# An antibody Fv against a transglycosylase SLT domain

Let's begin with a proline, an exposed ring on a helix of the transglycosylase SLT domain-containing protein from Paracidovorax wautersii. That protein was our target, and the binder was an antibody Fv.

Target: MVTQNALSADADQCIAAAAQYHRVNAEVLRSILNIESGFKPGTVSKNTDQSIDVGMGGTNSIHFPELAKFGITPQHLLAPCNSIFTTAWLLGRAVRRHGESWYGYAAFHSTTPYFNSRYQILIHNDLVRRGRKNGTLISVPPLKAP

Starting Fv: VH: DVQLQESGPSLVKPSQTLSLTCSVTGDSIEDEYWSWIRKFPGNRLEYMGYVKDEEDIKYNPSLKSRISITRDTSKNQYYLDLNSVTTEDTATYYCANYQGNYWGQGTLVTVSA VL: DIVLTQSPATLSVTPGNSVSLSCRASQSIIILLHWYQQKSHESPRLLIKFADDLMSGIPSRFSGSGSGTDFTLSINSVETEDFGMYFCQQTEGFPTTFGGGTKLEIK

Predicted starting complex, target first:
Amino acid sequence: MVTQNALSADADQCIAAAAQYHRVNAEVLRSILNIESGFKPGTVSKNTDQSIDVGMGGTNSIHFPELAKFGITPQHLLAPCNSIFTTAWLLGRAVRRHGESWYGYAAFHSTTPYFNSRYQILIHNDLVRRGRKNGTLISVPPLKAP
Amino acid sequence: DVQLQESGPSLVKPSQTLSLTCSVTGDSIEDEYWSWIRKFPGNRLEYMGYVKDEEDIKYNPSLKSRISITRDTSKNQYYLDLNSVTTEDTATYYCANYQGNYWGQGTLVTVSA
Amino acid sequence: DIVLTQSPATLSVTPGNSVSLSCRASQSIIILLHWYQQKSHESPRLLIKFADDLMSGIPSRFSGSGSGTDFTLSINSVETEDFGMYFCQQTEGFPTTFGGGTKLEIK
């Protein structure tokens, strides 16, 4: 387990290391972390389905028993680097299961077509804002389908 | 509605293996974590362990050398085996999902010579 | 193991009055604290997840609060059906552990 670091150059170092280790696109990983928490470590959010999301990567409590298998507790996810590595692991799983594609990247969040497409737009817009992708910002569909 | 039902012997002799079955109805046991919990006389609850599949099992370290939790998806059942029991294993045994929203009714197992 | 200490061990109350039950963890468990009710000869029933998320079908007179190490279950205007045992459970560390319980009984 890498050392806990503040939101800084150390977080960028963890993103690069996690992306290399889990063989995922580092820029997509960075976008997911921004979308999930705005790079805010220690985030704890409640969901309407009586689950919670923990850490910079918004790791859902449905994953906690599986993470316990690797000795990772919810407390560990409050540390930036632990959350970043867990996020990279989940992203890698989504890509391996659904393909290295925009759908596959957004399958990190959802395999439901509406929400997957919405998340693709969130990733696209983040990459464009950061100068990592050419294009224009796309209007983000609402969380509830019309 | 999901329902859980424990079954097995109510009396086990010391040094024998305690074996219990949890039968699950109303949903498949696949892709969820299933637990065994026991309640000792005096109201102390102890989490024993869980199973999801053959590669995703975890036991309370206090029981590690004696406990086995397995499943059979074709019967929609999961099982507890506790080896080498003593009178200190006398308890009410519960099956439950890991999320804690479904519990069996519990079965009292007495370990006595 | 993370130890959960519940207090008081027994709480006698007249129906209609309100009570608070305490659960204290030996280390921070963030909000990974859950409350169960167990009446005589019944299985545990999950009341609250993650400190304050009331489960579907549980009366609104039940509420939870706390984070870190100190947690409270509150019952506003206790009804006769509420008497029984109350347990807290933590899921931060493995093994998950339970408190020793609080018995809520009629005064």
């Amino acid at each position: 387990m890498v050392t806990q670091n503040a939101l800084s150059a150390d977080a960028d170092q963890c993103i690069a290391a996690a992306a290399q280790y889990h063989r995922v696109n580092a820029e997509v990983l960075r976008s997911i972390l921004n979308i999930e928490s705005g790079f805010k470590p220690g985030t704890v959010s409640k969901n309407t389905d009586q689950s919670i999301d923990v850490g910079m990567g918004g790791t859902n409590s449905i994953h906690f028993p599986e993470l316990a298998k690797f000795g990772i507790t919810p407390q560990h996810l409050l540390a930036p680097c632990n959350s970043i590595f867990t996020t990279a692991w989940l992203l890698g799983r989504a890509v391996r299961r659904h393909g290295e594609s925009w759908y596959g990247y957004a399958a990190f969040h959802s395999t439901t077509p509406y929400f997957n497409s919405r998340y693709q737009i969130l990733i696209h817009n983040d990459l464009v804002r950061r100068g990592r992708k050419n294009g224009t910002l796309i209007s983000v569909p609402p969380l509830k389908a019309p | 509605d999901v329902q859980l039902q424990e079954s097995g012997p109510s009396l086990v002799k010391p040094s024998q293996t305690l074996s219990l079955t949890c039968s699950v109805t109303g949903d498949s046991i696949e892709d969820e974590y299933w637990s065994w919990i026991r309640k000792f006389p005096g109201n102390r609850l102890e989490y024993m362990g869980y199973v999801k599949d053959e590669e995703d099992i975890k036991y309370n370290p206090s029981l590690k050398s004696r406990i086995s939790i397995t499943r059979d998806t074709s019967k929609n059942q999961y099982y507890l085996d506790l080896n080498s029991v003593t009178t200190e294993d006398t308890a009410t045994y519960y099956c439950a999902n890991y999320q804690g929203n479904y519990w069996g009714q519990g079965t009292l197992v007495t370990v006595s010579a | 193991d993370i130890v959960l200490t519940q207090s008081p061990a027994t709480l006698s109350v007249t129906p209609g009055n309100s009570v608070s039950l305490s659960c204290r963890a030996s280390q921070s468990i963030i909000i990974l604290l859950h409350w169960y009710q167990q009446k005589s000869h019944e299985s545990p029933r999950l009341l609250i997840k993650f400190a304050d998320d009331l489960m579907s079908g549980i009366p609104s007179r039940f509420s939870g609060s706390g984070s870190g190490t100190d947690f409270t279950l509150s019952i506003n205007s206790v009804e006769t059906e509420d008497f029984g045992m109350y347990f807290c459970q933590q899921t931060e560390g493995f093994p998950t552990t339970f408190g020793g319980g609080t018995k809520l009984e009629i005064k």

Every structure and every effect on binding here came from computation, with nothing measured. Antibody residues are marked HC or LC, for heavy or light chain, and numbered sequentially along each chain. Unmarked residues belong to the target.

The proline was P65, and the heavy chain gathered around it and nearby E66, A68 and K69. The light chain covered P74, Q75 and L78, along with strand residues including V44, K46 and I52. Each round tested a substitution in the best design so far, the incumbent.

## LC E92D

For LC E92D, the prediction was a large regression from the incumbent. The glutamate, in CDR-L3, had hydrogen-bonded to T73 and the backbone of Q75, while also resting against Q75. Aspartate kept the Q75 contacts but lost T73. It has the same charge and is one methylene shorter, so reach probably mattered.

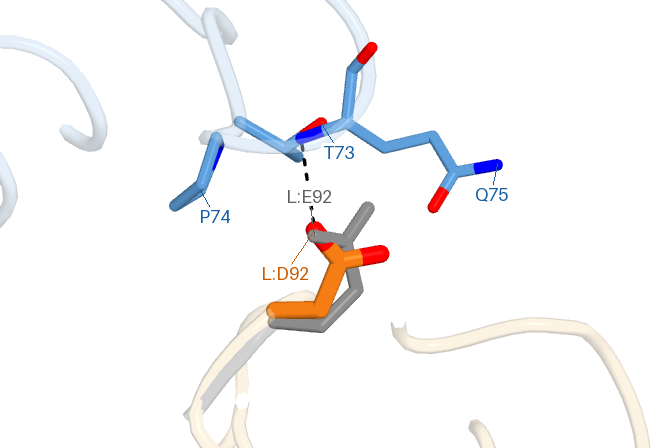
LC E92D beside T73, P74 and Q75, with the old side chain in gray, the new one in orange and target residues in blue. These views use one predicted model apiece and draw its polar contacts as dashes; a bond that most other predictions lack is treated as absent in the text.

## HC Y33K

When HC Y33K was introduced, predicted binding was greatly weakened. This CDR-H1 tyrosine had lain against P65 and hydrogen-bonded to the E66 backbone. The variant could not be docked with confidence, but a slender lysine may have been a poor replacement for a flat surface against proline.

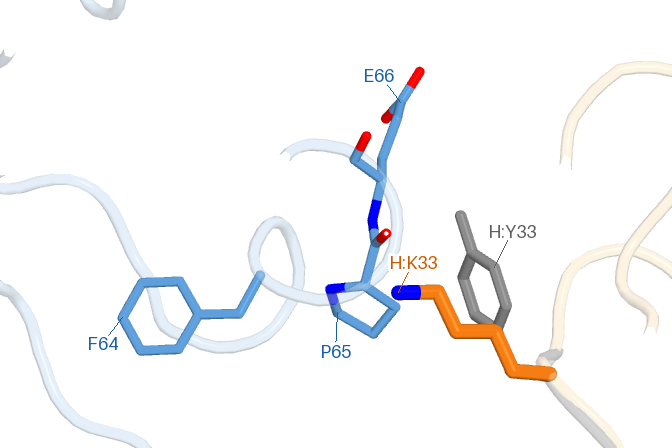
HC Y33K laid onto the earlier design's pose, with F64, P65 and E66.

## LC I31F

The LC I31F variant seemed, in the model, to bind far less strongly than the incumbent. The CDR-L1 isoleucine had nestled against V44 and I52, and with phenylalanine no reliable placement emerged. Both side chains are hydrophobic, so I suspect the ring was too bulky or the wrong shape.

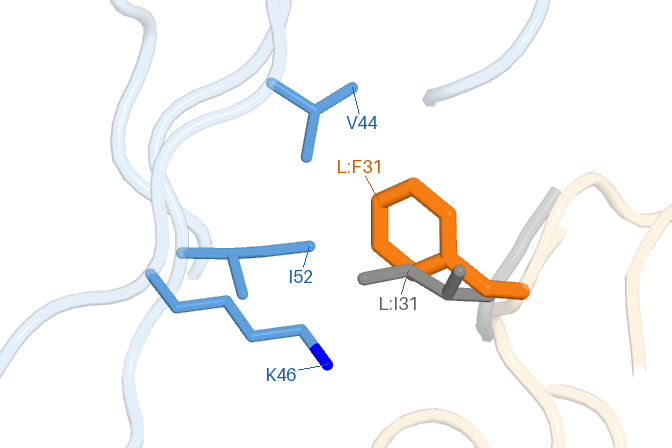
LC I31F with V44, K46 and I52.

## LC F50V

Following LC F50V, computed binding was sharply reduced. In CDR-L2, the phenylalanine had covered S51 and I52 and made a backbone hydrogen bond to K46. Valine left the binding mode uncertain, plausibly because it offered much less surface to the target's strand.

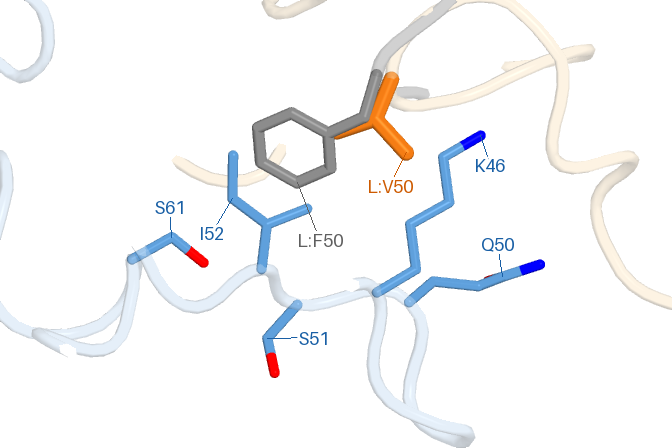
LC F50V with K46, Q50, S51, I52 and S61.

## HC Y33R

For HC Y33R, the prediction was essentially no change, and the incumbent stayed. Arginine still leaned on P65, although the hydrogen bond to E66 disappeared, as did that from HC Y50 to the P65 backbone. Positive charge alone therefore could hardly explain the lysine result. Perhaps arginine's flat guanidinium group stood in for the ring as lysine could not.

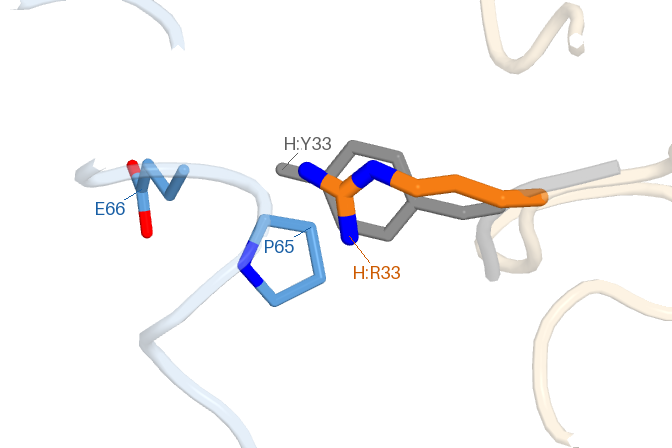
HC Y33R with P65 and E66.

## LC D52V

With LC D52V in place, modelled binding became much weaker. This CDR-L2 aspartate had formed a salt bridge with K46, which valine cannot do. The variant's position on the target was unresolved, consistent with the charge pair having helped anchor the light chain.

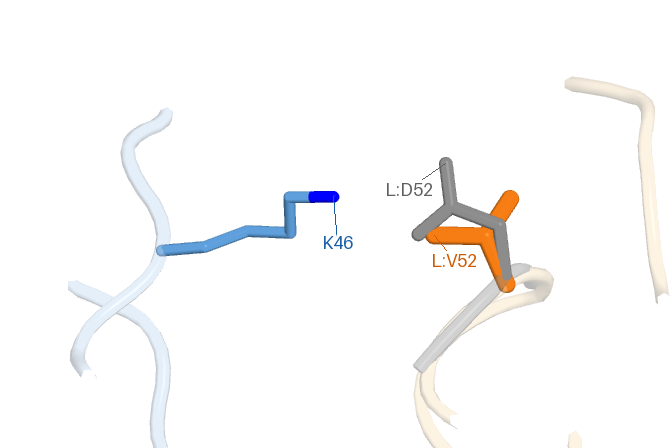
LC D52V with K46.

## LC L32Y

It seemed from the calculation that LC L32Y bound far less strongly than the incumbent. The CDR-L1 leucine had sat against F64 and P74, and tyrosine yielded no trustworthy complex. A larger, rigid side chain probably crowded this hydrophobic spot.

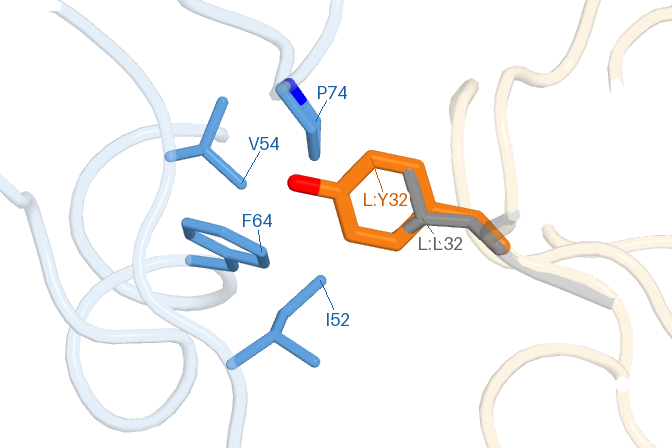
LC L32Y laid onto the earlier design's pose, with I52, V54, F64 and P74.

## HC D56N

Following HC D56N, predicted binding was enhanced, and this variant became the incumbent. In CDR-H2, the aspartate had simply rested against K69, whereas asparagine hydrogen-bonded to it. Elsewhere, HC Y33 gained packing on E66, and HC K58 lost a hydrogen bond to the A68 backbone.

Why give up an acid beside a lysine? The pair had formed no salt bridge, and acidic E66 was also close, so removing the charge may have relieved repulsion.

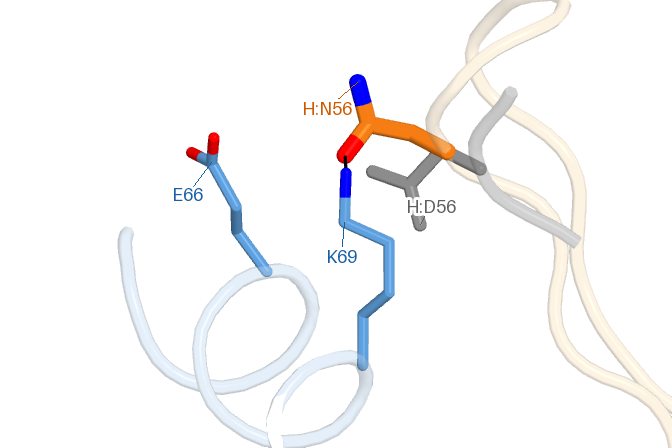
HC D56N with E66 and K69.

## LC S28R

For LC S28R, the computed result was a large step backward. The CDR-L1 serine had only grazed Q75, yet arginine left no dependable binding mode. So slight a contact did not explain so large a loss.

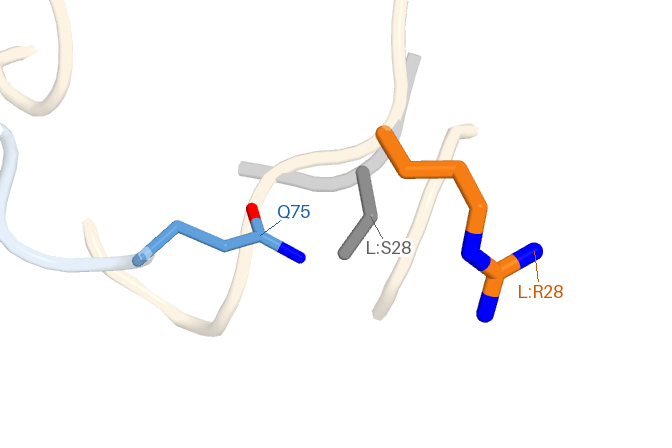
LC S28R with Q75.

## LC E92A

When LC E92A was introduced, predicted binding was greatly weakened. The antibody adopted a different pose, in which alanine merely brushed C14 and C81, and the glutamate's hydrogen bonds to T73 and Q75 were gone. Together with the aspartate result, this suggested that a long, polar side chain helped hold the original orientation.

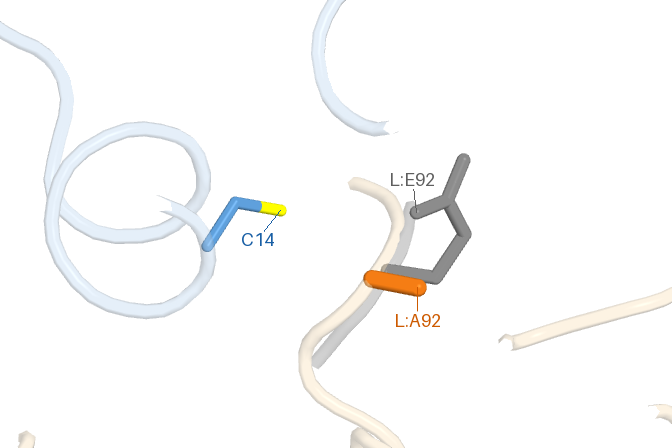
LC E92A with C14, the old binder laid onto the new pose.

## LC F50L

The LC F50L variant appeared, by prediction, to bind less strongly than the incumbent. Phenylalanine had by now been covering S51, I52 and S61. Leucine touched only K46 and I52, and the backbone hydrogen bond to K46 was lost. Among other shifts, LC I31 reached K46 and LC L32 left F64. The loss was milder than valine's had been against its own incumbent, suggesting that a broader side chain suited this surface.

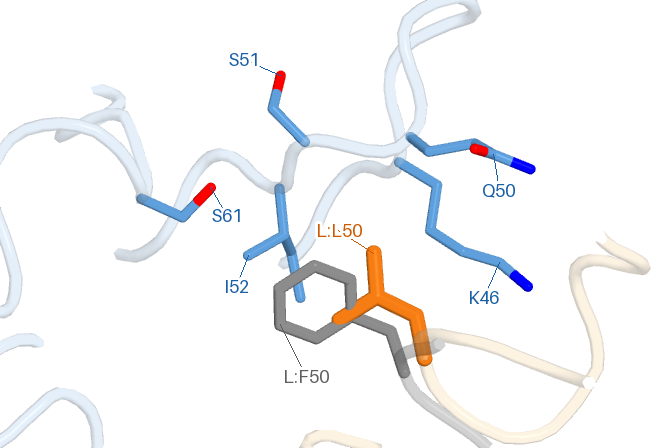
LC F50L with K46, Q50, S51, I52 and S61.

## LC L32V

Following LC L32V, modelled binding was enhanced, and we had a new incumbent, which also carried HC D56N. Leucine had touched I52, F64 and P74, while valine kept only P74. Meanwhile LC S28 gained a backbone hydrogen bond to Q75, and LC L54 lost its own to Q50. Recall the tyrosine here: both results fitted a tight space, where a smaller residue might let the loop settle.

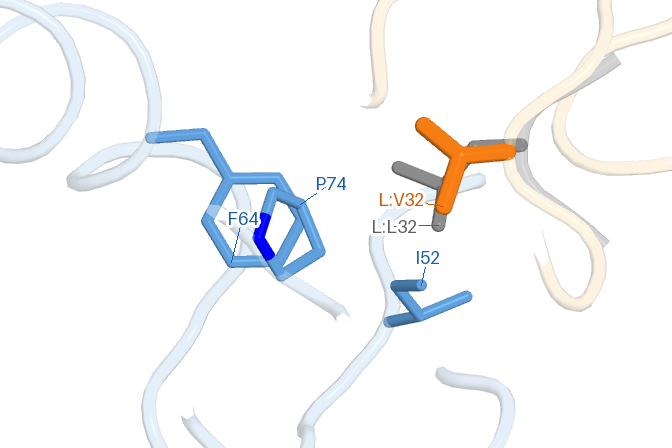
LC L32V with I52, F64 and P74.

## HC Y98N

For HC Y98N, the prediction was a regression from the incumbent. The CDR-H3 tyrosine had pressed against P65, which asparagine scarcely reached. HC K58 regained its hydrogen bond to A68, while LC S28 lost the one to Q75. Aromatic rings pack well on proline, and losing that cover was the likely cost.

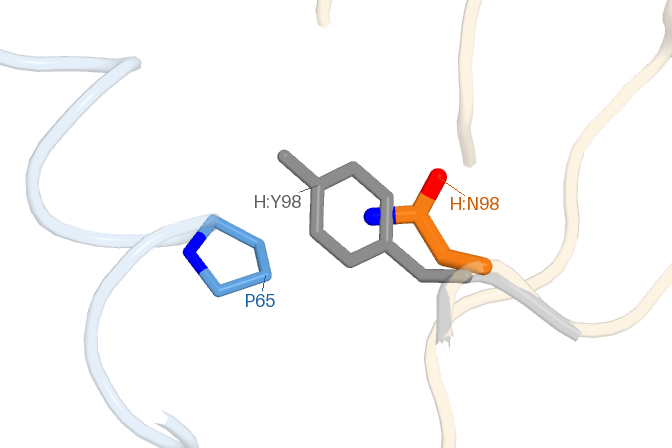
HC Y98N with P65.

## HC K58L

When HC K58L was introduced, predicted binding improved, and the substitution joined the incumbent. The CDR-H2 lysine had been lying against A68, and leucine contacted both A68 and K69. A nonpolar side chain plausibly suited the alanine methyl and the hydrocarbon stem of K69, and it also removed a positive charge near that target lysine.

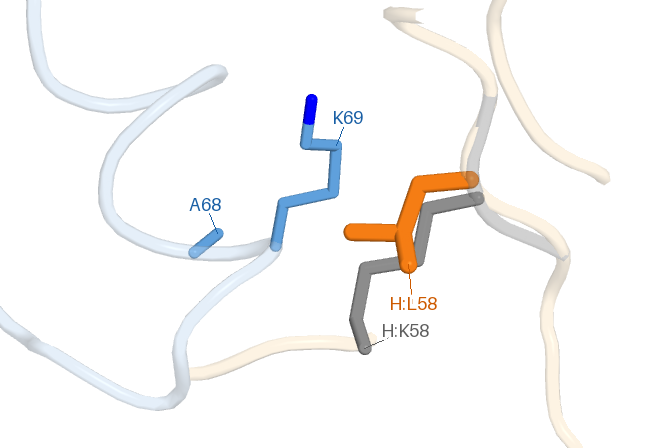
HC K58L with A68 and K69.

## LC I30E

In the model, LC I30E seemed to bind far less strongly than the incumbent. This CDR-L1 isoleucine had spanned P74, Q75 and L78, and the glutamate variant could not be placed convincingly. Burying a carboxylate against that largely nonpolar patch would probably be costly.

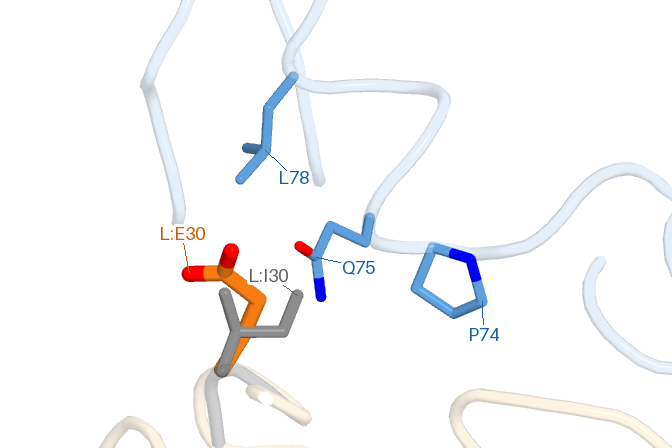
LC I30E laid onto the earlier design's pose, with P74, Q75 and L78.

## HC N56S

Following HC N56S, computed binding was essentially unaltered, and asparagine was retained. Serine hydrogen-bonded to E66 in place of K69, so the particular partner did not appear to be critical.

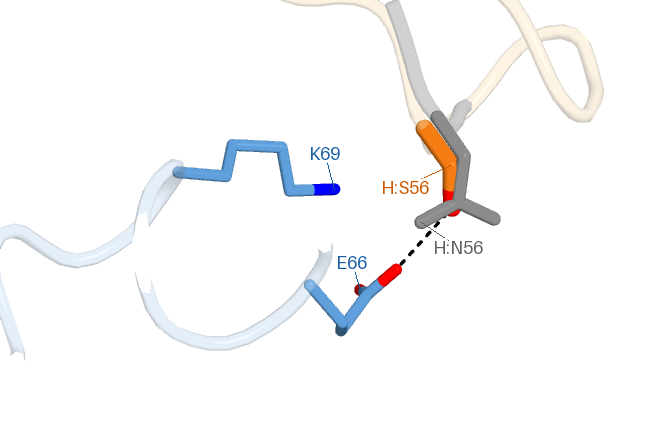
HC N56S with E66 and K69.

## HC N56R

For HC N56R, the prediction was no real change, and the incumbent stood. Arginine gave up the K69 hydrogen bond to pack against E66 and form a salt bridge with it, but it also approached R93, whose like charge may have offset the benefit. The backbone hydrogen bond to K69 passed from HC E55 to HC I57. With asparagine, serine and arginine all comparable, the earlier gain most plausibly came from removing the acid.

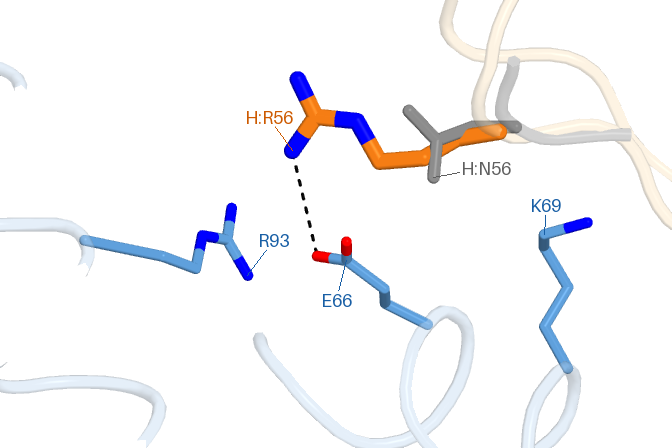
HC N56R with E66, K69 and R93.

## What the predictions favored

The best design combined HC D56N, LC L32V and HC K58L. Its interface was modelled with confidence, and its predicted binding was far better than the starting Fv's.

Final Fv: VH: DVQLQESGPSLVKPSQTLSLTCSVTGDSIEDEYWSWIRKFPGNRLEYMGYVKDEENILYNPSLKSRISITRDTSKNQYYLDLNSVTTEDTATYYCANYQGNYWGQGTLVTVSA VL: DIVLTQSPATLSVTPGNSVSLSCRASQSIIIVLHWYQQKSHESPRLLIKFADDLMSGIPSRFSGSGSGTDFTLSINSVETEDFGMYFCQQTEGFPTTFGGGTKLEIK

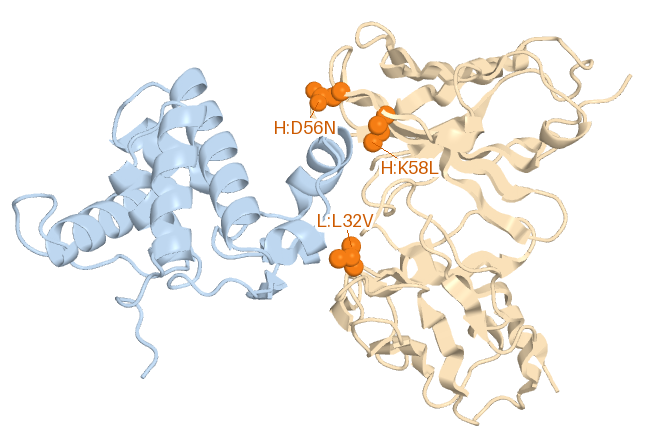
The whole final complex, with the target in pale blue, the binder in pale orange and side chains that differ from the start as orange spheres.

So what did this target want? On the heavy chain, the predictions favored broad, flat side chains against P65: tyrosine at HC 98, and tyrosine or arginine at HC 33. They preferred leucine at HC 58, against A68 and K69, and a non-acidic polar residue at HC 56.

On the light chain, they favored aliphatic residues in CDR-L1, with isoleucine at LC 30 for P74 and L78, isoleucine at LC 31 for V44 and I52, and a small valine at LC 32. They also favored phenylalanine at LC 50 across the strand, aspartate at LC 52 for K46, and glutamate at LC 92 to reach both T73 and Q75.

They counted against aromatic bulk at LC 31 or LC 32, an acid at LC 30 or HC 56, lysine at HC 33 and arginine at LC 28. Shorter side chains at LC 50, LC 92 or HC 98 were disfavored too, as was breaking the salt bridge to K46.